Reading a nanobody interface on a DUF5071 protein

A tryptophan, with its broad double ring, is the most distinctive residue of a largely helical site on this target, a DUF5071 domain-containing protein from Alphaproteobacteria. The binder is a nanobody of 113 residues.

Target sequence: MTQEAVSRLCRIVPVLSDQLGPAQLDAAVRLLDALVHPLSSDDIRALMRLLPREGDLAHGLNWTILHAIEASPDWPLWDTLEDRESERVRIFLVRLANDGCHPPWERGEG

Starting nanobody: QVQLQESGGGLVQAGGSLRLSCAASGNTSSIHWMGWYRQAPGKEREFVAAIETYGETGYADSVKGRFTISRDNAKNTVYLQMNSLKPEDTAVYYCASSGLKYWGQGTQVTVSS

This is the structural model for those sequences.
């Protein structure tokens, strides 16, 4: 079950991007500000799908979403982080590694 | 509440350099990223550059290679080093933070030829 603010955000666009129109951007900003924390696992999964494509910041909202996800006690959700070809997955993995958190499928790393 | 205060704007010749500063005060622990936007007369406000708390940066294509964003965590201050300035960079530059929720009042940058 995702919270209403997340559900509404998903209805604005399938993916956030630097190409959002002014009205879409304003709506996204308001909905992200209205998030109830901490995020549930369902909220995290929905927001992960909205993260912008590689090289896109969605006007900085990518970082707003990253920080909201990382603040949840349900994070990390390792099944969302299996595709190392995704830049966003690699970013999360580096940030988790900096906190001493490593995925269960890794062995023998130094 | 977070307050953002810009400084460092002014008049500069084309090809010159300027450094903008944005100091954050108030509840700064809620700040996850800070950045710069600019608005030229008759145009919409546009993204320039931003820096995130772990040091990741992003730049608009129009400024890549010429502008550098950096931060001083001890001072809760973000800097925009603007090199190789062009008349097209003339605008009011606004500091913004965390979800575009907090904005400064803006500082004028004018680049003359």
């Amino acid at each position: 079950m995702t919270q209403e603010a997340v559900s509404r955000l998903c209805r604005i666009v399938p993916v956030l991007s630097d190409q959002l129109g002014p009205a879409q951007l304003d709506a996204a900003v308001r909905l992200l500000d209205a998030l109830v924390h901490p995020l549930s696992s369902d909220d995290i999964r929905a927001l992960m799908r909205l993260l912008p494509r590689e090289g896109d910041l969605a006007h900085g909202l990518n970082w707003t979403i990253l920080h909201a996800i990382e603040a949840s006690p349900d994070w990390p959700l390792w099944d969302t982080l299996e595709d190392r070809e995704s830049e966003r997955v690699r970013i999360f993995l580096v940030r988790l590694a900096n906190d001493g958190c490593h995925p269960p499928w890794e062995r023998g790393e130094g | 509440q977070v307050q953002l205060q810009e400084s460092g704007g002014g008049l500069v010749q084309a090809g010159g350099s300027l450094r903008l500063s944005c100091a954050a005060s108030g509840n700064t622990s809620s700040i996850h990223w800070m950045g710069w936007y600019r608005q030229a007369p008759g145009k919409e406000r546009e993204f320039v550059a931003a820096i995130e708390t772990y040091g990741e940066t992003g730049y608009a294509d129009s400024v890549k290679g010429r502008f550098t964003i950096s931060r001083d965590n001890a001072k809760n201050t973000v800097y925009l080093q603007m090199n190789s300035l062009k008349p097209e960079d003339t605008a009011v530059y606004y500091c913004a933070s965390s979800g575009l929720k907090y904005w400064g009042q803006g500082t004028q940058v004018t680049v003359s030829s």

All structures and outcomes here are computed rather than measured, with each swap's effect inferred from a predicted interface. Every step starts from the running best, initially the starting nanobody. Numbering is sequential along each chain, with no antibody scheme, and CDR1 to CDR3 are the nanobody's variable loops.

Problem: Are the CDR2 swaps E52R and T53I, made together, harmful or helpful?

Solution: Harmful, the prediction suggests, so they are dropped. Neither the start nor the variant can be placed reliably on the target, leaving no contacts to explain why.

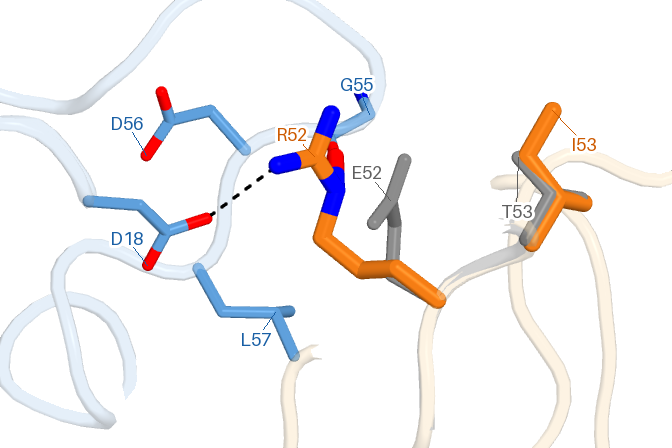
E52R and T53I near target Asp18, Asp56 and Leu57, with the old binder laid onto the new pose, old side chains gray, new ones orange and target residues blue. Dashes in these pictures mark polar contacts in a single prediction; the description keeps to bonds found in a majority of the models.

Problem: Is a variant with H32Y, in CDR1, expected to bind better or worse than the running best?

Solution: Neither; predicted binding is about the same, and His32 stays. The binder's placement is uncertain with either ring.

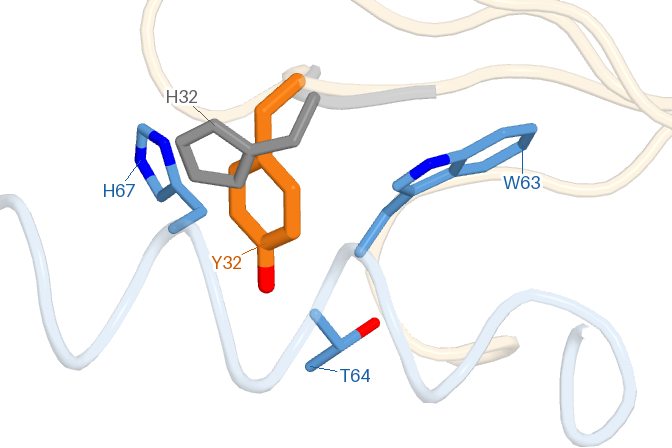
H32Y beside target Trp63, Thr64 and His67.

Problem: How does L100D, in CDR3, change predicted affinity?

Solution: It probably lowers it, so Leu100 stays. A hydrophobic side chain becomes a charged one, but without a dependable pose for either design, the cause is unclear.

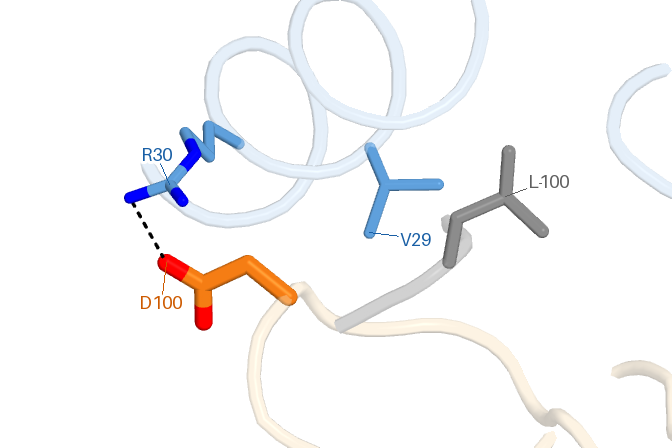
L100D near target Val29 and Arg30, with the old binder laid onto the new pose.

Problem: Is Y54R, in CDR2, harmful or helpful?

Solution: Helpful in the prediction, and it joins the running best. With Tyr54 the binder has no settled placement. Arg54 forms a salt bridge, a pairing of opposite charges, with target Asp99 and lies against target Arg95. The bridge and packing plausibly outweigh the repulsion between the two arginines.

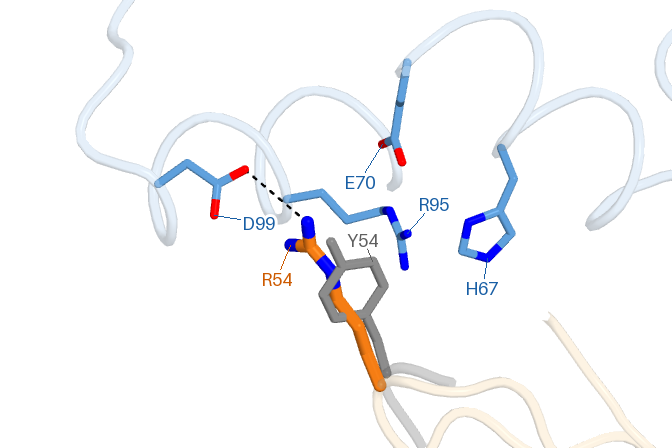
Y54R with target His67, Glu70, Arg95 and Asp99.

Problem: Is a variant combining H32T and L100I expected to bind better or worse?

Solution: Worse; predicted binding drops, and neither swap is kept. Binder His32 rests on target His67, and binder Leu100 on target Val29, whereas the variant cannot be placed confidently. Both new side chains branch close to the backbone and may fit less well, but their effects cannot be separated.

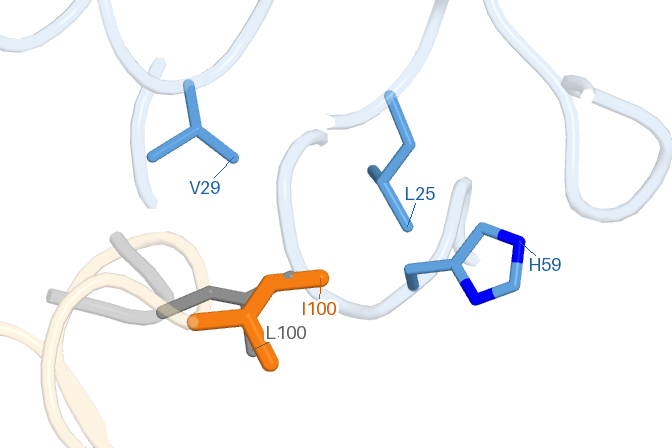
L100I near target Leu25, Val29 and His59.

Problem: How do E52R and T57I, both in CDR2, change modelled affinity?

Solution: They probably lower it greatly, and both are discarded. Binder Glu52 lies against target Trp63 and forms a salt bridge with target Arg95, while binder Thr57 only grazes that tryptophan. The variant has no reliable pose. Turning the acid positive beside Arg95 is a plausible cause, though the pair does not isolate it.

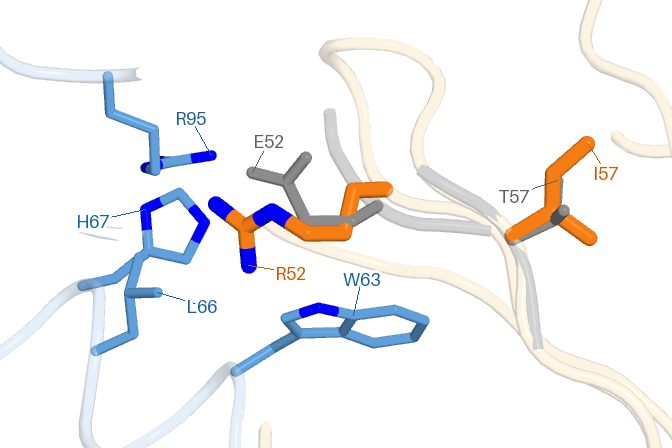
E52R and T57I laid onto the earlier pose, near target Trp63, His67 and Arg95.

Problem: Is H32L harmful or helpful?

Solution: Helpful, as computed, and it is carried forward. Binder Leu32 sits against target His67 just as the histidine does, and the binder's framework residue Phe47 gains a contact with target His59. A flexible nonpolar side chain may fit against His67 more comfortably than another ring.

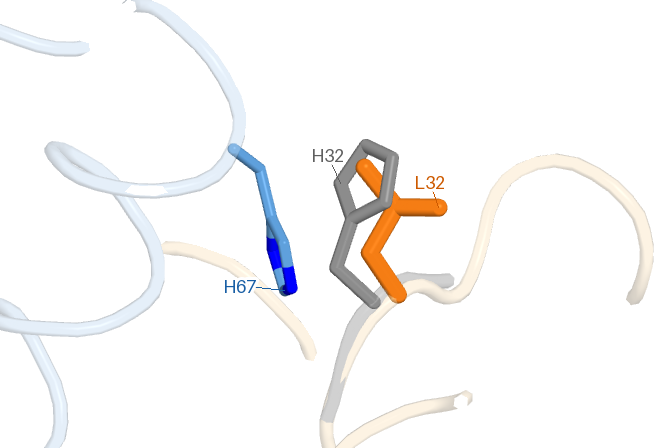
H32L beside target His67.

Problem: With E56Q and G58K in CDR2, is predicted binding better or worse?

Solution: Far worse, so the running best stands. Binder Glu56 has a salt bridge to target Arg95, and binder Gly58 just brushes target Leu57 and Trp63. After the swaps, the placement becomes uncertain. Losing the charge, or crowding a long lysine into a glycine's space, could each be responsible.

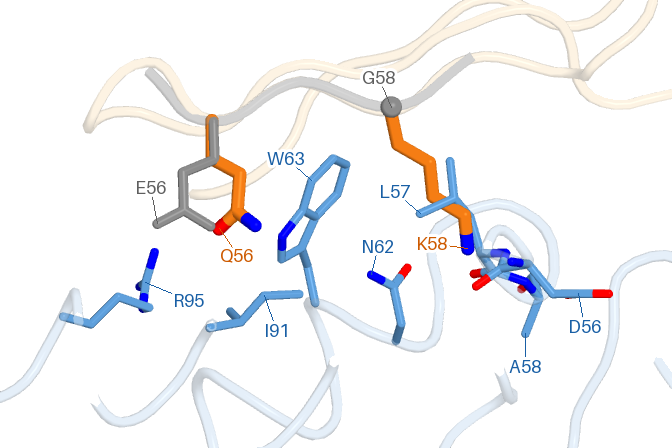
E56Q and G58K laid onto the earlier pose, near target Leu57, Trp63 and Arg95.

Problem: How do L32H and E52T together change predicted affinity?

Solution: They probably cut it sharply, and neither is kept. Binder Leu32 contacts target His67, while binder Glu52 rests on target Trp63, hydrogen-bonds to His67 and pairs with Arg95. The variant lacks a trustworthy pose. It undoes an earlier gain, and threonine lacks glutamate's reach and charge, so both swaps may contribute.

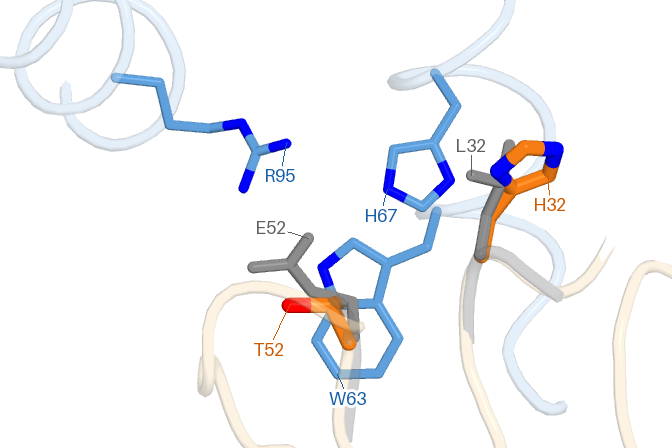
L32H and E52T laid onto the earlier pose, near target Trp63, His67 and Arg95.

Problem: Is L100F harmful or helpful?

Solution: Very harmful, by the prediction, so Leu100 remains. This binder leucine nestles against target Val29 and Leu61; with phenylalanine, the complex is no longer confidently placed. Both are hydrophobic, which suggests that size and shape matter at this patch.

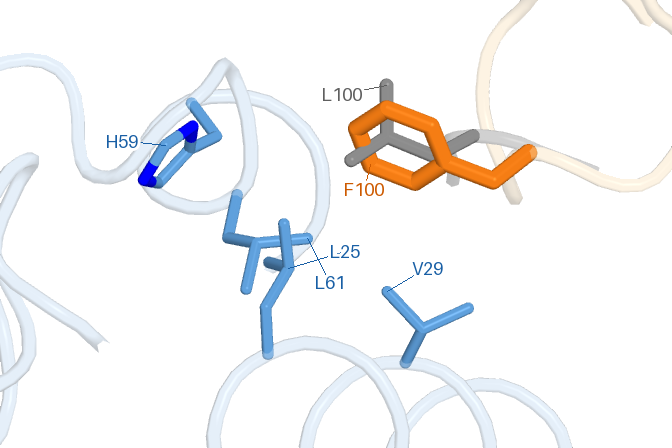
L100F with target Leu25, Val29, His59 and Leu61.

Problem: Is a variant carrying E56L and T57I expected to bind better or worse than the running best?

Solution: Far better; predicted binding improves greatly, and both swaps are carried forward. Binder position 56 trades its salt bridge with target Arg95 for packing against target Trp63 and Ile91. Binder position 57 only skims Trp63, before and after. Burying nonpolar surface under Leu56 is an appealing explanation, but neither swap is tested alone, so the gain belongs to the pair.

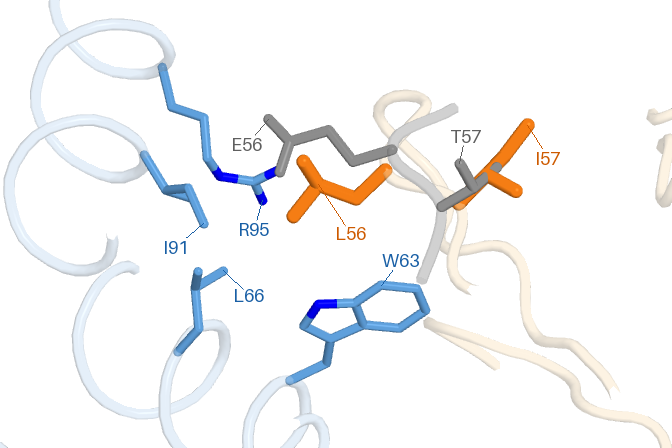
E56L and T57I with target Trp63, Leu66, Ile91 and Arg95.

Problem: How does R54V change computed affinity?

Solution: It probably lowers it, so Arg54 stays. Valine still leans on target Arg95, but loses arginine's hydrogen bond to that residue's backbone and its salt bridge with target Asp99. Those polar links seem worth more than relief from the neighbouring positive charge.

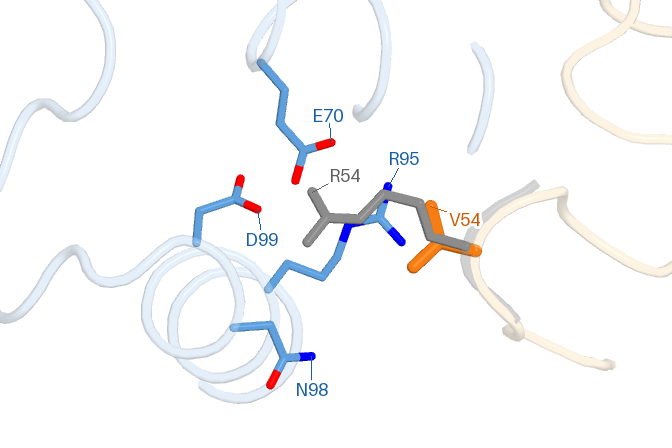
R54V near target Glu70, Arg95, Asn98 and Asp99.

Problem: Is L32M harmful or helpful?

Solution: Neither, according to the prediction, and Leu32 is retained. Both side chains lie against target His67, consistent with this spot accepting flexible nonpolar residues of similar size.

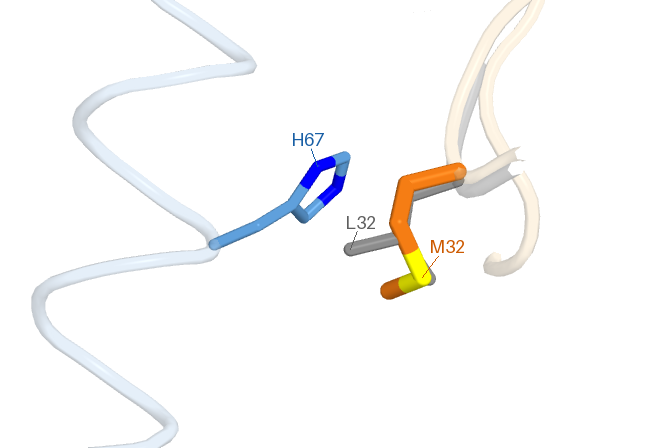
L32M beside target His67.

Problem: With I51T, in CDR2, is modelled binding better or worse?

Solution: It is about the same, and Ile51 stays. Either residue makes only glancing contact with target Trp63, so the added polarity probably matters little to the interface.

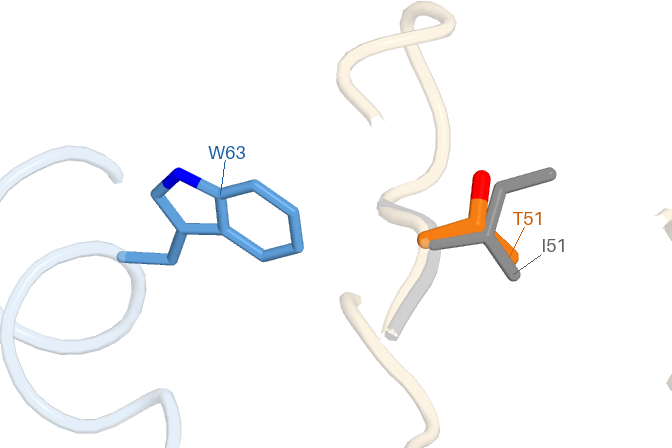
I51T near target Trp63.

Problem: How does W33A, in CDR1, change predicted affinity?

Solution: It probably lowers it a great deal, so Trp33 is kept. This binder tryptophan presses against target Gly60 and Trp63, and hydrogen-bonds to the Gly60 backbone and to target Thr64. Alanine retains only the Trp63 contact. A methyl group apparently cannot replace a residue that supplies both broad packing and polar links.

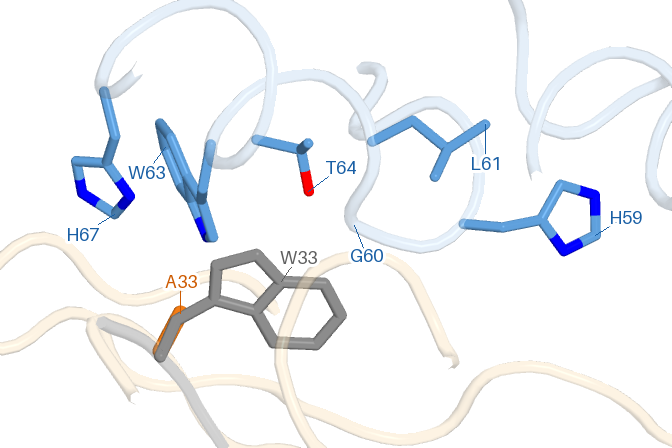
W33A with target Gly60, Trp63 and Thr64.

Problem: Is I51W harmful or helpful?

Solution: Neither, as modelled, so Ile51 remains. Like isoleucine, the much larger tryptophan scarcely reaches target Trp63, suggesting that this side chain lies outside the main contact surface.

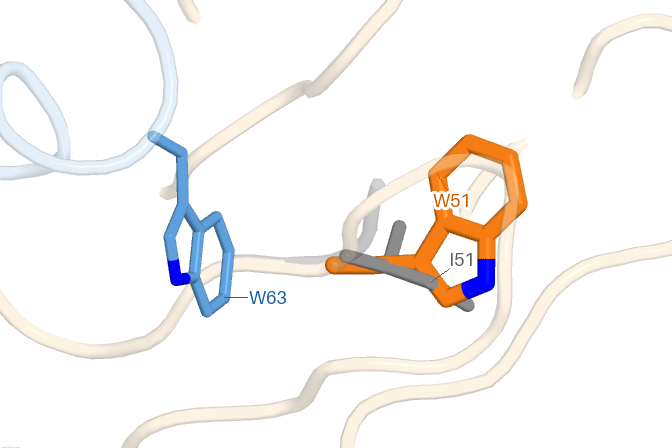
I51W near target Trp63.

Problem: Is a variant with L32H and I57W expected to bind better or worse?

Solution: Much worse; predicted binding falls steeply, and both swaps are dropped. Binder His32 keeps leucine's contact with target His67 and even adds a hydrogen bond to it, while binder Trp57 grazes target Trp63 as isoleucine does. The earlier preference for Leu32 may account for some of the loss, but these contacts do not explain it.

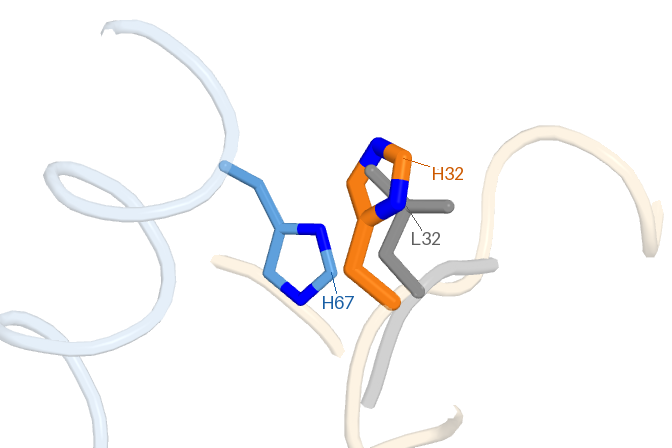
L32H beside target His67.

The overall best design carries H32L, Y54R, E56L and T57I. It is predicted to bind far better than the start, and its modelled interface is confident.

Final nanobody: QVQLQESGGGLVQAGGSLRLSCAASGNTSSILWMGWYRQAPGKEREFVAAIETRGLIGYADSVKGRFTISRDNAKNTVYLQMNSLKPEDTAVYYCASSGLKYWGQGTQVTVSS

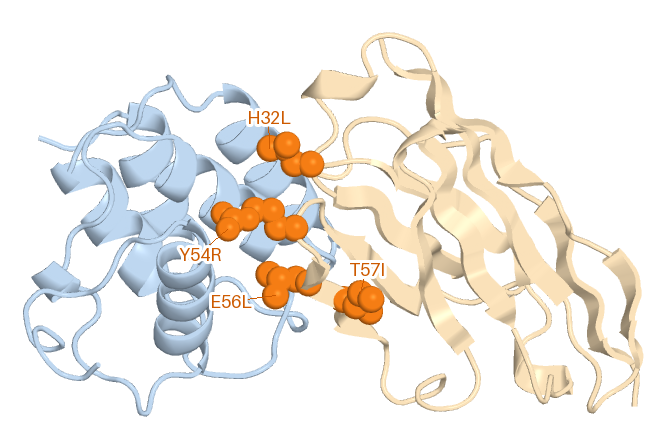
The whole final complex, with the target pale blue, the binder pale orange and side chains that differ from the start as orange spheres.

What does this target want from a binder? The predictions favor packing around target Trp63, supplied by binder Trp33, Ala50, Glu52 and Leu56. They favor the large, hydrogen-bonding tryptophan at binder position 33, and leucine at 56 together with isoleucine at 57. Beside this core they favor complementary charges: binder Arg54 for target Asp99, and binder Glu52 for target Arg95, though Glu52 is tested only in paired swaps. Leucine or methionine at binder position 32 suits target His67.

In CDR3, the predictions favor Leu100 against target Val29 and Leu61. Other modelled contacts are untested by swaps: the backbone of binder Gly99 hydrogen-bonds to target Thr64, binder Lys101 forms a salt bridge with target Asp33, and framework Tyr37 and Phe47 meet target His59 and Leu57, respectively.

On the binder, the predictions argue against alanine at 33, tyrosine or valine at 54, aspartate or phenylalanine at 100, and a return to histidine at 32. Replacements of Glu52, along with H32T, T53I, E56Q, I57W, G58K and L100I, lose ground in combinations, so their individual costs remain uncertain. Position 51 tolerates both threonine and tryptophan, with no predicted gain from either.